# Side-chain swaps in a minibinder against a Leptolyngbya boryana protein

A phenylalanine stands out on one helix of the target site, beside a leucine and a methionine and between acidic residues. The target is the uncharacterized 14.6 kDa protein in the sodA1 3' region of Leptolyngbya boryana, and an 81-residue minibinder meets it with two helices. Every verdict on binding here is a prediction, and the structures too are computed rather than measured.

Target sequence: MQTLAQMDILVVDDDPDTRDLLRFMLEDEGAIVTVAPNAKEALSLLERELPKLLVSDVAMPEMDGFELIGRVRELPKGETLPAIALTAYAREEDRQAALRSGFNDYLTKPVDPLELIRLVQQYCLAFPPDA

Starting binder: STVRITIRFEGDDPEQLRQAVEWILIYAEHLGLDVEVRVEGDTVTIEIRGLSPIQAFGIRTFVRLIAIFLGLEVRVEIEED

Folding the sequences together gives this model.
């Protein structure tokens, strides 16, 4: 059953294995997944067209996820784009920093597939596709 | 045609081995796949059959990330059914 059919999702992570895993999990649910290996390429994609949801690693070289989300929130219609942070640690400081920076929610690594799917469904279905 | 994946974890910490197995079982069950688990000493072997090649690739990536995060040794083999 495809619970995310036709939902456009952008995944940003500098680790190719994490990108491949997230794409697999989300595409198996029917999503249309675009991947970016860094924040700069993610911004280029976002400036052309906003997805339904952004899923971004926080710890990335050069431009990290905190700077990325800050830039996203300045884009036209980017202020309301649902965004989920990926974090390697469950430290409360890291989680709070992600939320304060503009992410709507977070997931810890290694990514629990059922938690990923549930959270993505929550944000994709709660916001209209063509708002 | 389908494939099977054989996953062998090795490690000193039985709690981490159990955690890795649980994550794999939960996701394999979500995908509707049959799983066999065998424990022999410090080695846990998981065999999943009936996968598409895409599913096998996804499971392999998931397994490798789990092993890295938990500090486990892992070997993965994919064979045609």
């Amino acid at each position: 059953m495809q619970t995310l059919a036709q939902m456009d999702i952008l995944v940003v992570d500098d680790d190719p294995d994490t990108r491949d895993l997230l794409r697999f999990m989300l595409e198996d649910e029917g999503a249309i997944v675009t991947v970016a290996p860094n924040a700069k390429e993610a911004l280029s994609l976002l400036e052309r067209e906003l997805p339904k949801l952004l899923v971004s690693d926080v710890a990335m070289p050069e431009m990290d996820g905190f700077e990325l989300i800050g830039r996203v929130r300045e884009l036209p219609k980017g202020e309301t784009l649902p965004a989920i942070a990926l974090t390697a640690y469950a430290r409360e400081e890291d989680r709070q920093a992600a939320l304060r920076s503009g992410f709507n929610d977070y997931l810890t690594k290694p990514v629990d597939p059922l938690e990923l799917i549930r959270l993505v469904q929550q944000y994709c279905l709660a916001f209209p596709p063509d708002a | 045609s389908t494939v099977r994946i054989t996953i062998r974890f090795e490690g000193d910490d039985p709690e981490q081995l159990r955690q890795a197995v649980e994550w794999i079982l939960i996701y394999a069950e979500h995908l509707g796949l049959d799983v066999e688990v065998r424990v022999e000493g410090d080695t846990v072997t998981i065999e999943i059959r009936g996968l598409s090649p895409i599913q096998a690739f996804g499971i392999r990536t998931f397994v490798r990330l789990i092993a890295i995060f938990l500090g486990l040794e892992v070997r993965v083999e994919i064979e045609e059914d």

Each candidate is compared with the parent sequence, meaning the best design so far. Swaps are always in the binder and carry forward only where stated.

## 1. L65V

L65V shortens Leu65, which lies on binder helix 2 against target Asp17 and Leu21. Predicted affinity is lower. The model finds no reliable pose, perhaps because valine reaches too short a distance to fill this space.

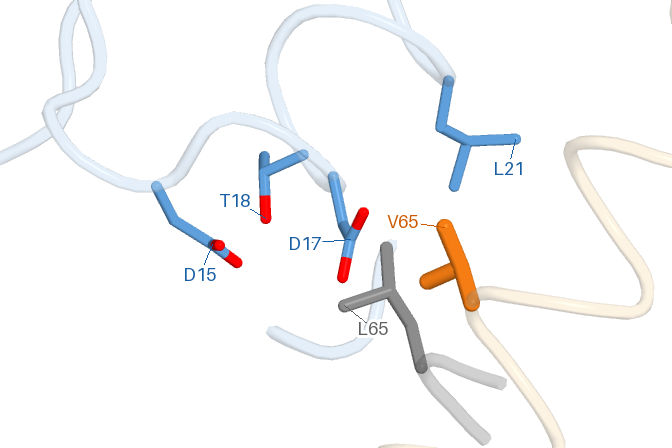
L65V, with the old side chain in gray, the new one in orange, and target Asp15, Asp17, Thr18 and Leu21 in blue. These views use one predicted model apiece and draw its polar contacts as dashes; the text counts only contacts that most of the models share.

## 2. Y27L

On helix 1, Y27L replaces a tyrosine that rests against target Phe24, Met25 and Pro113. Computed binding goes down sharply, and the binder's placement becomes uncertain. Leucine is hydrophobic but probably cannot span this patch as the aromatic ring does.

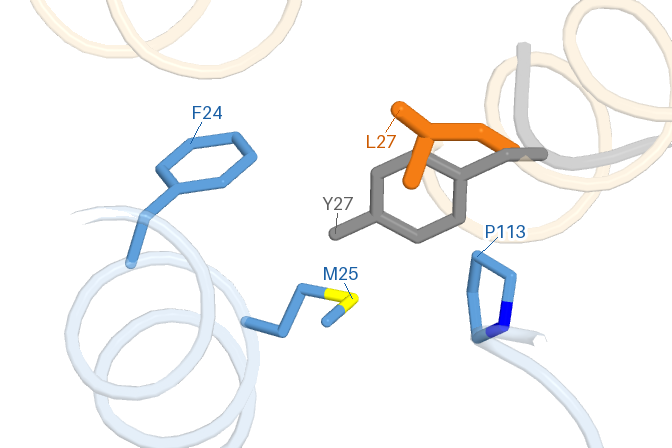
Y27L beside target Phe24, Met25 and Pro113.

## 3. L65I

L65I exchanges the leucine touching target Asp17 and Leu21 for its isomer. The modelled interface improves, and the swap joins the parent sequence. Ile65 keeps both partners, while binder Phe69 loses contact with target Lys109. The contacts do not explain the gain, though isoleucine's shape may fit more closely.

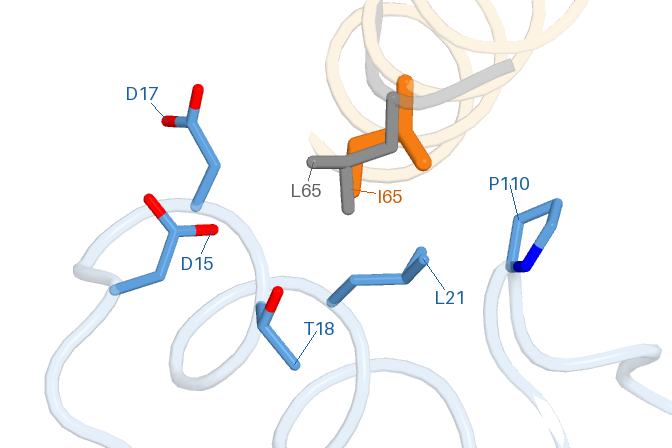
L65I with target Asp15, Asp17, Thr18, Leu21 and Pro110.

## 4. T61G

T61G removes the side chain of Thr61, which meets target Asp17 and Leu21 from helix 2. By the model, this candidate is far less likely to bind, and it has no dependable pose. Glycine leaves nothing to cover Leu21 and may also loosen the helix.

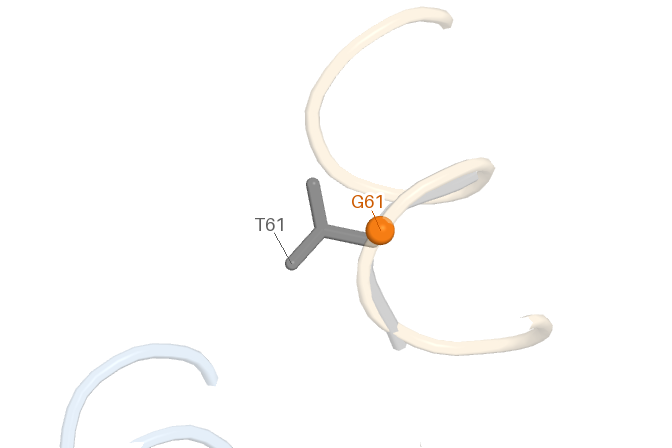
T61G, with the parent overlaid on the new pose and no target residue near enough to draw.

## 5. Y27Q

Y27Q puts a polar amide in place of the ring contacting target Phe24, Met25 and Pro113. Predicted affinity is much lower. No convincing complex forms in the model, plausibly because glutamine offers little flat, nonpolar surface to these residues.

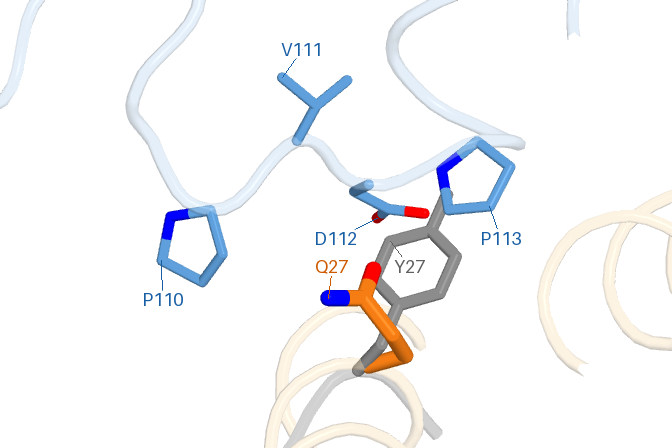
Y27Q, with the parent overlaid on the new pose, near target Pro110, Val111, Asp112 and Pro113.

## 6. H30Q

His30, on binder helix 1, hydrogen-bonds to target Glu29 and leans on Leu114 and Ile117. The swap H30Q is expected to hurt badly, and leaves the pose unresolved. Glutamine can also form hydrogen bonds, so histidine's advantage may lie in combining that ability with a compact, rigid ring.

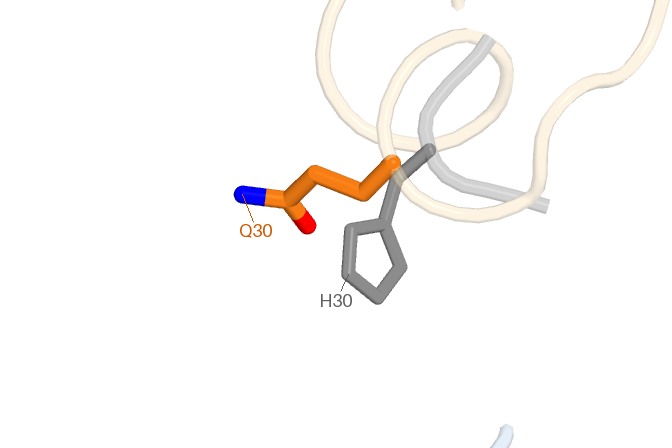
H30Q, with the parent superposed on the new pose and no target residue within drawing range.

## 7. F69M

F69M substitutes a flexible chain for the helix 2 ring that sits on target Pro110. The modelled interface deteriorates severely, with no trustworthy arrangement of the partners. Aromatic faces often stack well on proline, an interaction that methionine probably cannot reproduce.

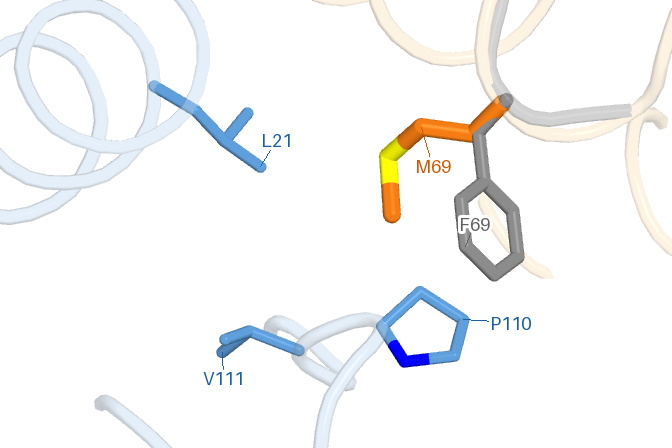
F69M, with the parent laid over the new pose, alongside target Leu21, Pro110 and Val111.

## 8. I54M

I54M alters Ile54, a helix 2 neighbour of target Phe24. Computed binding is essentially unchanged, so the parent sequence keeps isoleucine. Met54 only grazes Phe24, which suggests that close packing here matters relatively little.

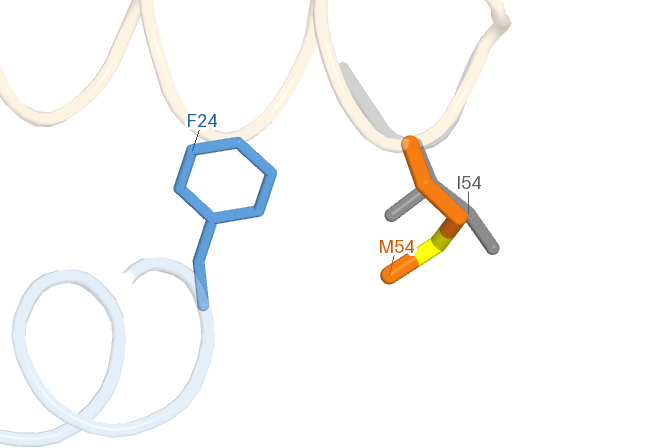
I54M next to target Phe24.

## 9. T61A

T61A trims the threonine lying against target Asp17 and Leu21 to a methyl group. Predicted affinity is much higher, and this candidate becomes the parent sequence.

Ala61 contacts target Asp20 and Leu21. Along helix 2, Ile54 gains packing with target Asp28, Phe57 with Phe24, and Arg64 with Asp17. Meanwhile binder Trp23, Tyr27 and Phe62 lose touch with target Pro110, Phe24 and Met25, respectively. Alanine may let the helix settle closer while supplying the packing and helical stability that glycine lacks.

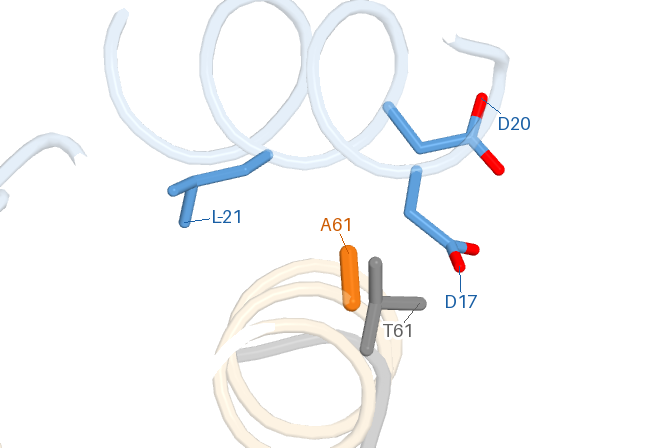
T61A facing target Asp17, Asp20 and Leu21.

## 10. G58V

G58V adds a branched side chain to helix 2, where Gly58 only brushes target Leu21 and Phe24. Computed binding goes down steeply. The model cannot place the binder with confidence, possibly because valine is too bulky for the gap between the helices.

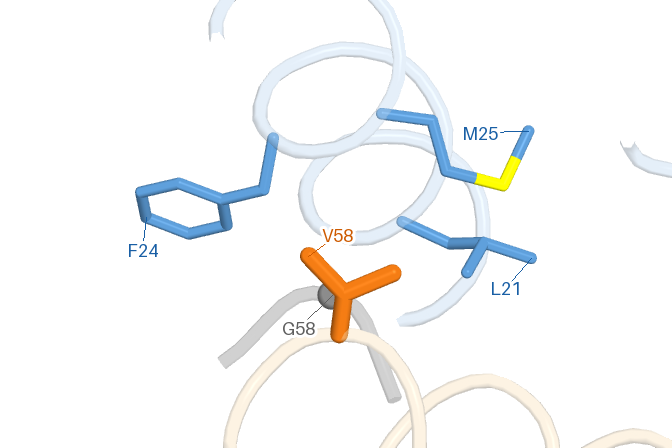
G58V with target Leu21, Phe24 and Met25.

## 11. I65M

I65M trades the isoleucine on target Asp17 and Leu21 for a longer, unbranched residue. The model rates this candidate much less likely to bind and gives no settled pose. Taken with valine and leucine, the result suggests that this position needs a particular size and shape as well as hydrophobicity.

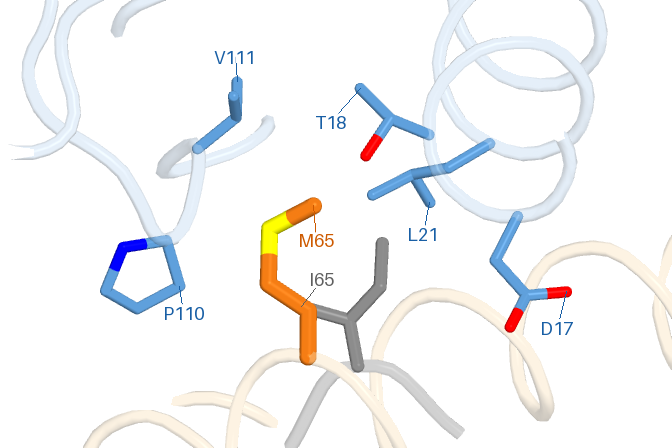
I65M among target Asp17, Thr18, Leu21, Pro110 and Val111.

## 12. G58A

G58A gives a methyl group to the glycine that scarcely reaches target Leu21 and Phe24. The swap is expected to help and is carried forward. Ala58 nestles against target Phe24 and Met25. Binder Trp23 regains target Pro110, and binder Gln55 forms a hydrogen bond to target Asp28. A methyl seems to fill a space too small for valine, and may also steady the helix.

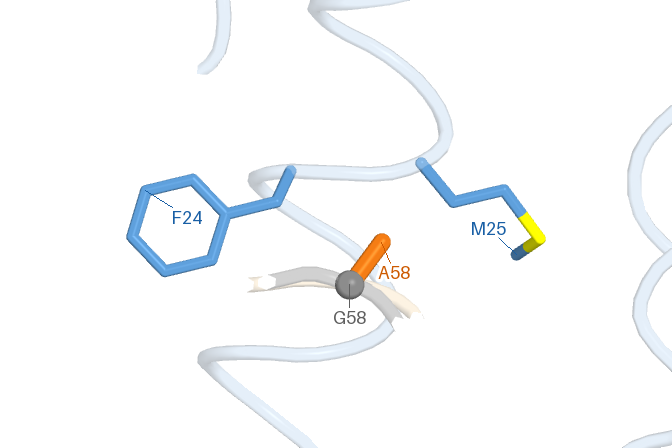
G58A beside target Phe24 and Met25.

## 13. F69W

F69W enlarges the aromatic side chain resting on target Pro110. Predicted affinity is far lower, and the binding geometry is uncertain. Aromatic character alone appears insufficient, since the larger indole may not fit where a phenyl ring does.

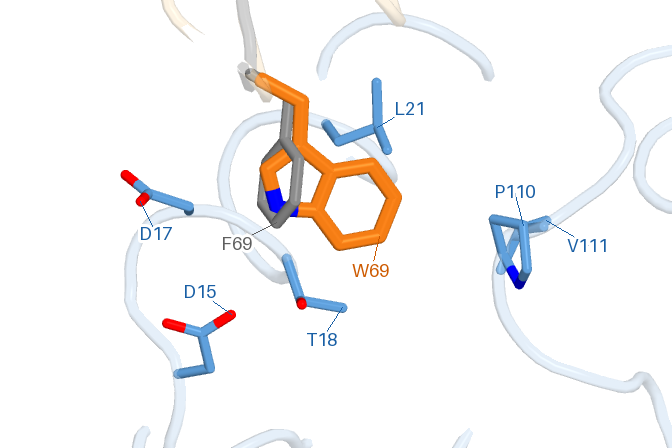
F69W, with the parent overlaid on the new pose, and target Asp15, Asp17, Thr18, Leu21, Pro110 and Val111.

## 14. Y27A

Y27A removes the ring of Tyr27, which now contacts target Met25 and Pro113. The modelled interface deteriorates greatly, and no reliable pose emerges. Alanine presumably leaves a hollow where the ring bridges these two target residues.

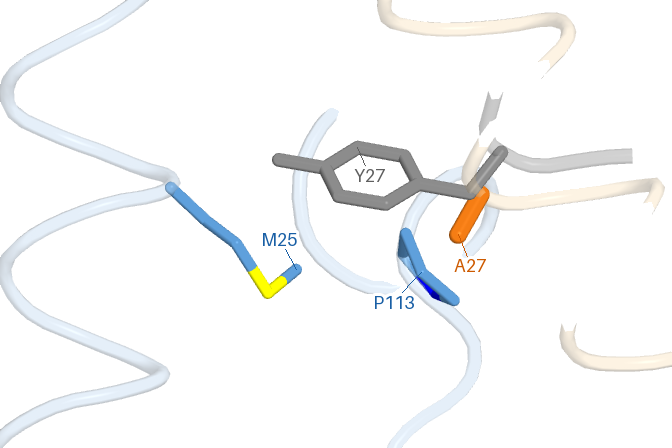
Y27A with target Met25 and Pro113.

## 15. F69I

F69I places a branched aliphatic residue where phenylalanine covers target Pro110. Computed binding goes down by a wide margin, leaving the binder without a well-defined position. As with methionine and tryptophan, the likely problem is losing a flat ring of just this size.

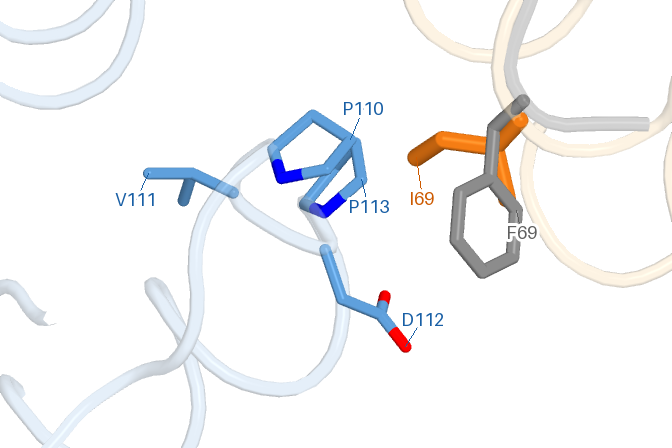
F69I, with the parent superposed on the new pose, near target Pro110, Val111, Asp112 and Pro113.

## 16. I68R

I68R introduces a positive charge on helix 2, where Ile68 has no consistent contact with the target. Predicted affinity is higher, and the parent sequence takes up the swap. Arg68 forms salt bridges with target Asp15 and Asp17. Its length and charge probably let it engage an acidic edge that isoleucine cannot use.

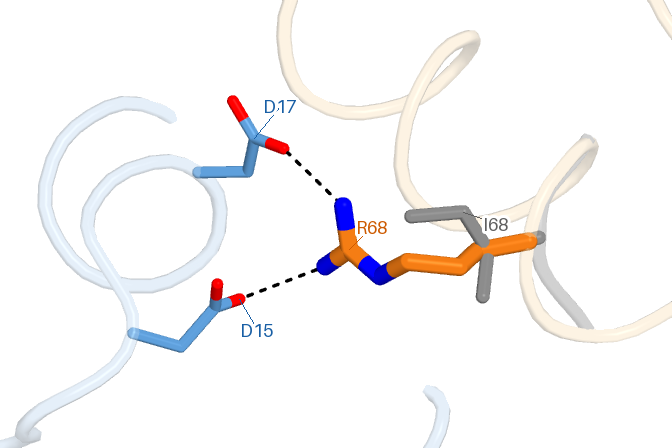
I68R with target Asp15 and Asp17.

## 17. I26E

I26E puts a negative charge on helix 1 in place of the isoleucine touching target Leu114. Computed binding stays about level, and Ile26 is retained. Glu26 lies near the similarly charged target Asp112. Binder Tyr27 picks up target Leu114 and binder Ile65 picks up Pro110, which binder Trp23 releases. The new packing may offset the repulsion and lost contacts.

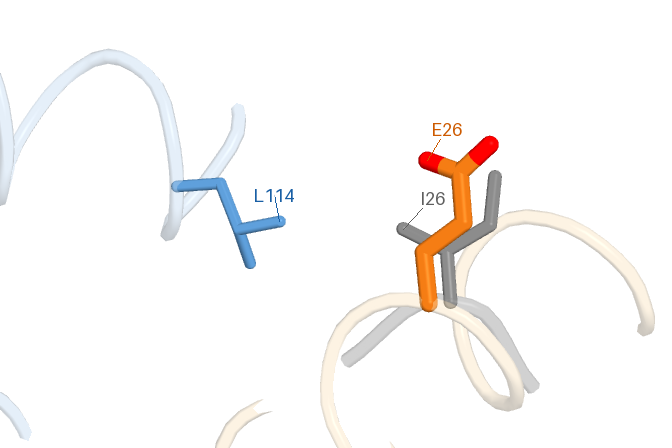
I26E next to target Leu114.

## 18. Q55H

Q55H replaces the helix 2 glutamine that now rests against target Asp28. The swap is expected to hurt substantially. His55 hydrogen-bonds to Asp28 and binder Ala61 gains target Asp17, but helix 1 pays a price: Ile26 loses target Leu114, and His30 loses both its hydrogen bond to Glu29 and its packing on Ile117. The local gain may tilt the binder away from more valuable contacts.

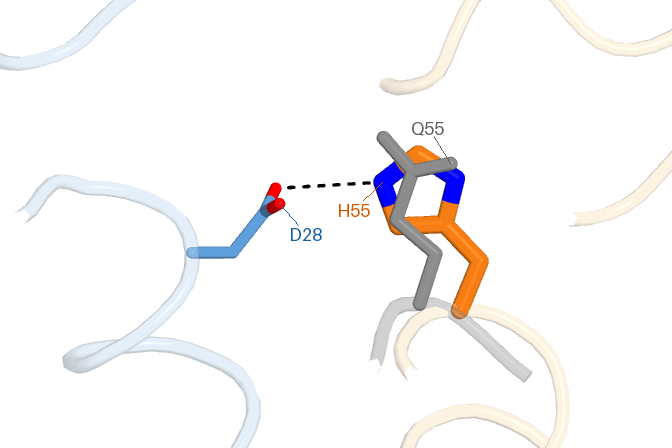
Q55H beside target Asp28.

## The resulting design and what the target favors

The best design is candidate 16, which carries L65I, T61A, G58A and I68R. Its predicted affinity is far higher than that of the starting binder, and its interface is modelled with confidence.

Final binder: STVRITIRFEGDDPEQLRQAVEWILIYAEHLGLDVEVRVEGDTVTIEIRGLSPIQAFAIRAFVRIIARFLGLEVRVEIEED

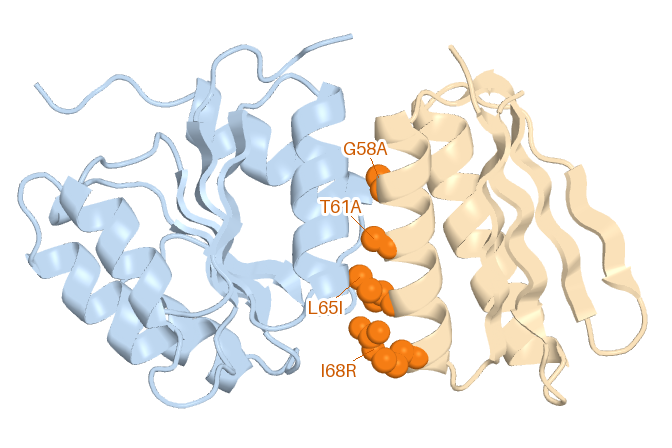
The whole final complex, with the target in pale blue, the binder in pale orange and the side chains that differ from the start as orange spheres.

The predictions favor a close fit between binder helix 2 and the hydrophobic patch of target Leu21, Phe24 and Met25. Alanine is preferred at binder positions 58 and 61, and isoleucine at 65. At the acidic edge, binder Arg64 pairs with target Asp17, and Arg68 with both Asp15 and Asp17.

The model also favors keeping three binder rings: Tyr27 on target Met25 and Pro113, His30 on Glu29, Leu114 and Ile117, and Phe69 on Pro110. Every replacement tried for them lowers predicted affinity greatly. Binder positions 26 and 54 appear more tolerant, on the evidence of one swap each.

The choices to avoid in the binder, by these predictions, are glycine at 61, valine at 58, valine or methionine at 65, and histidine at 55, where a local hydrogen bond comes with the loss of helix 1 contacts.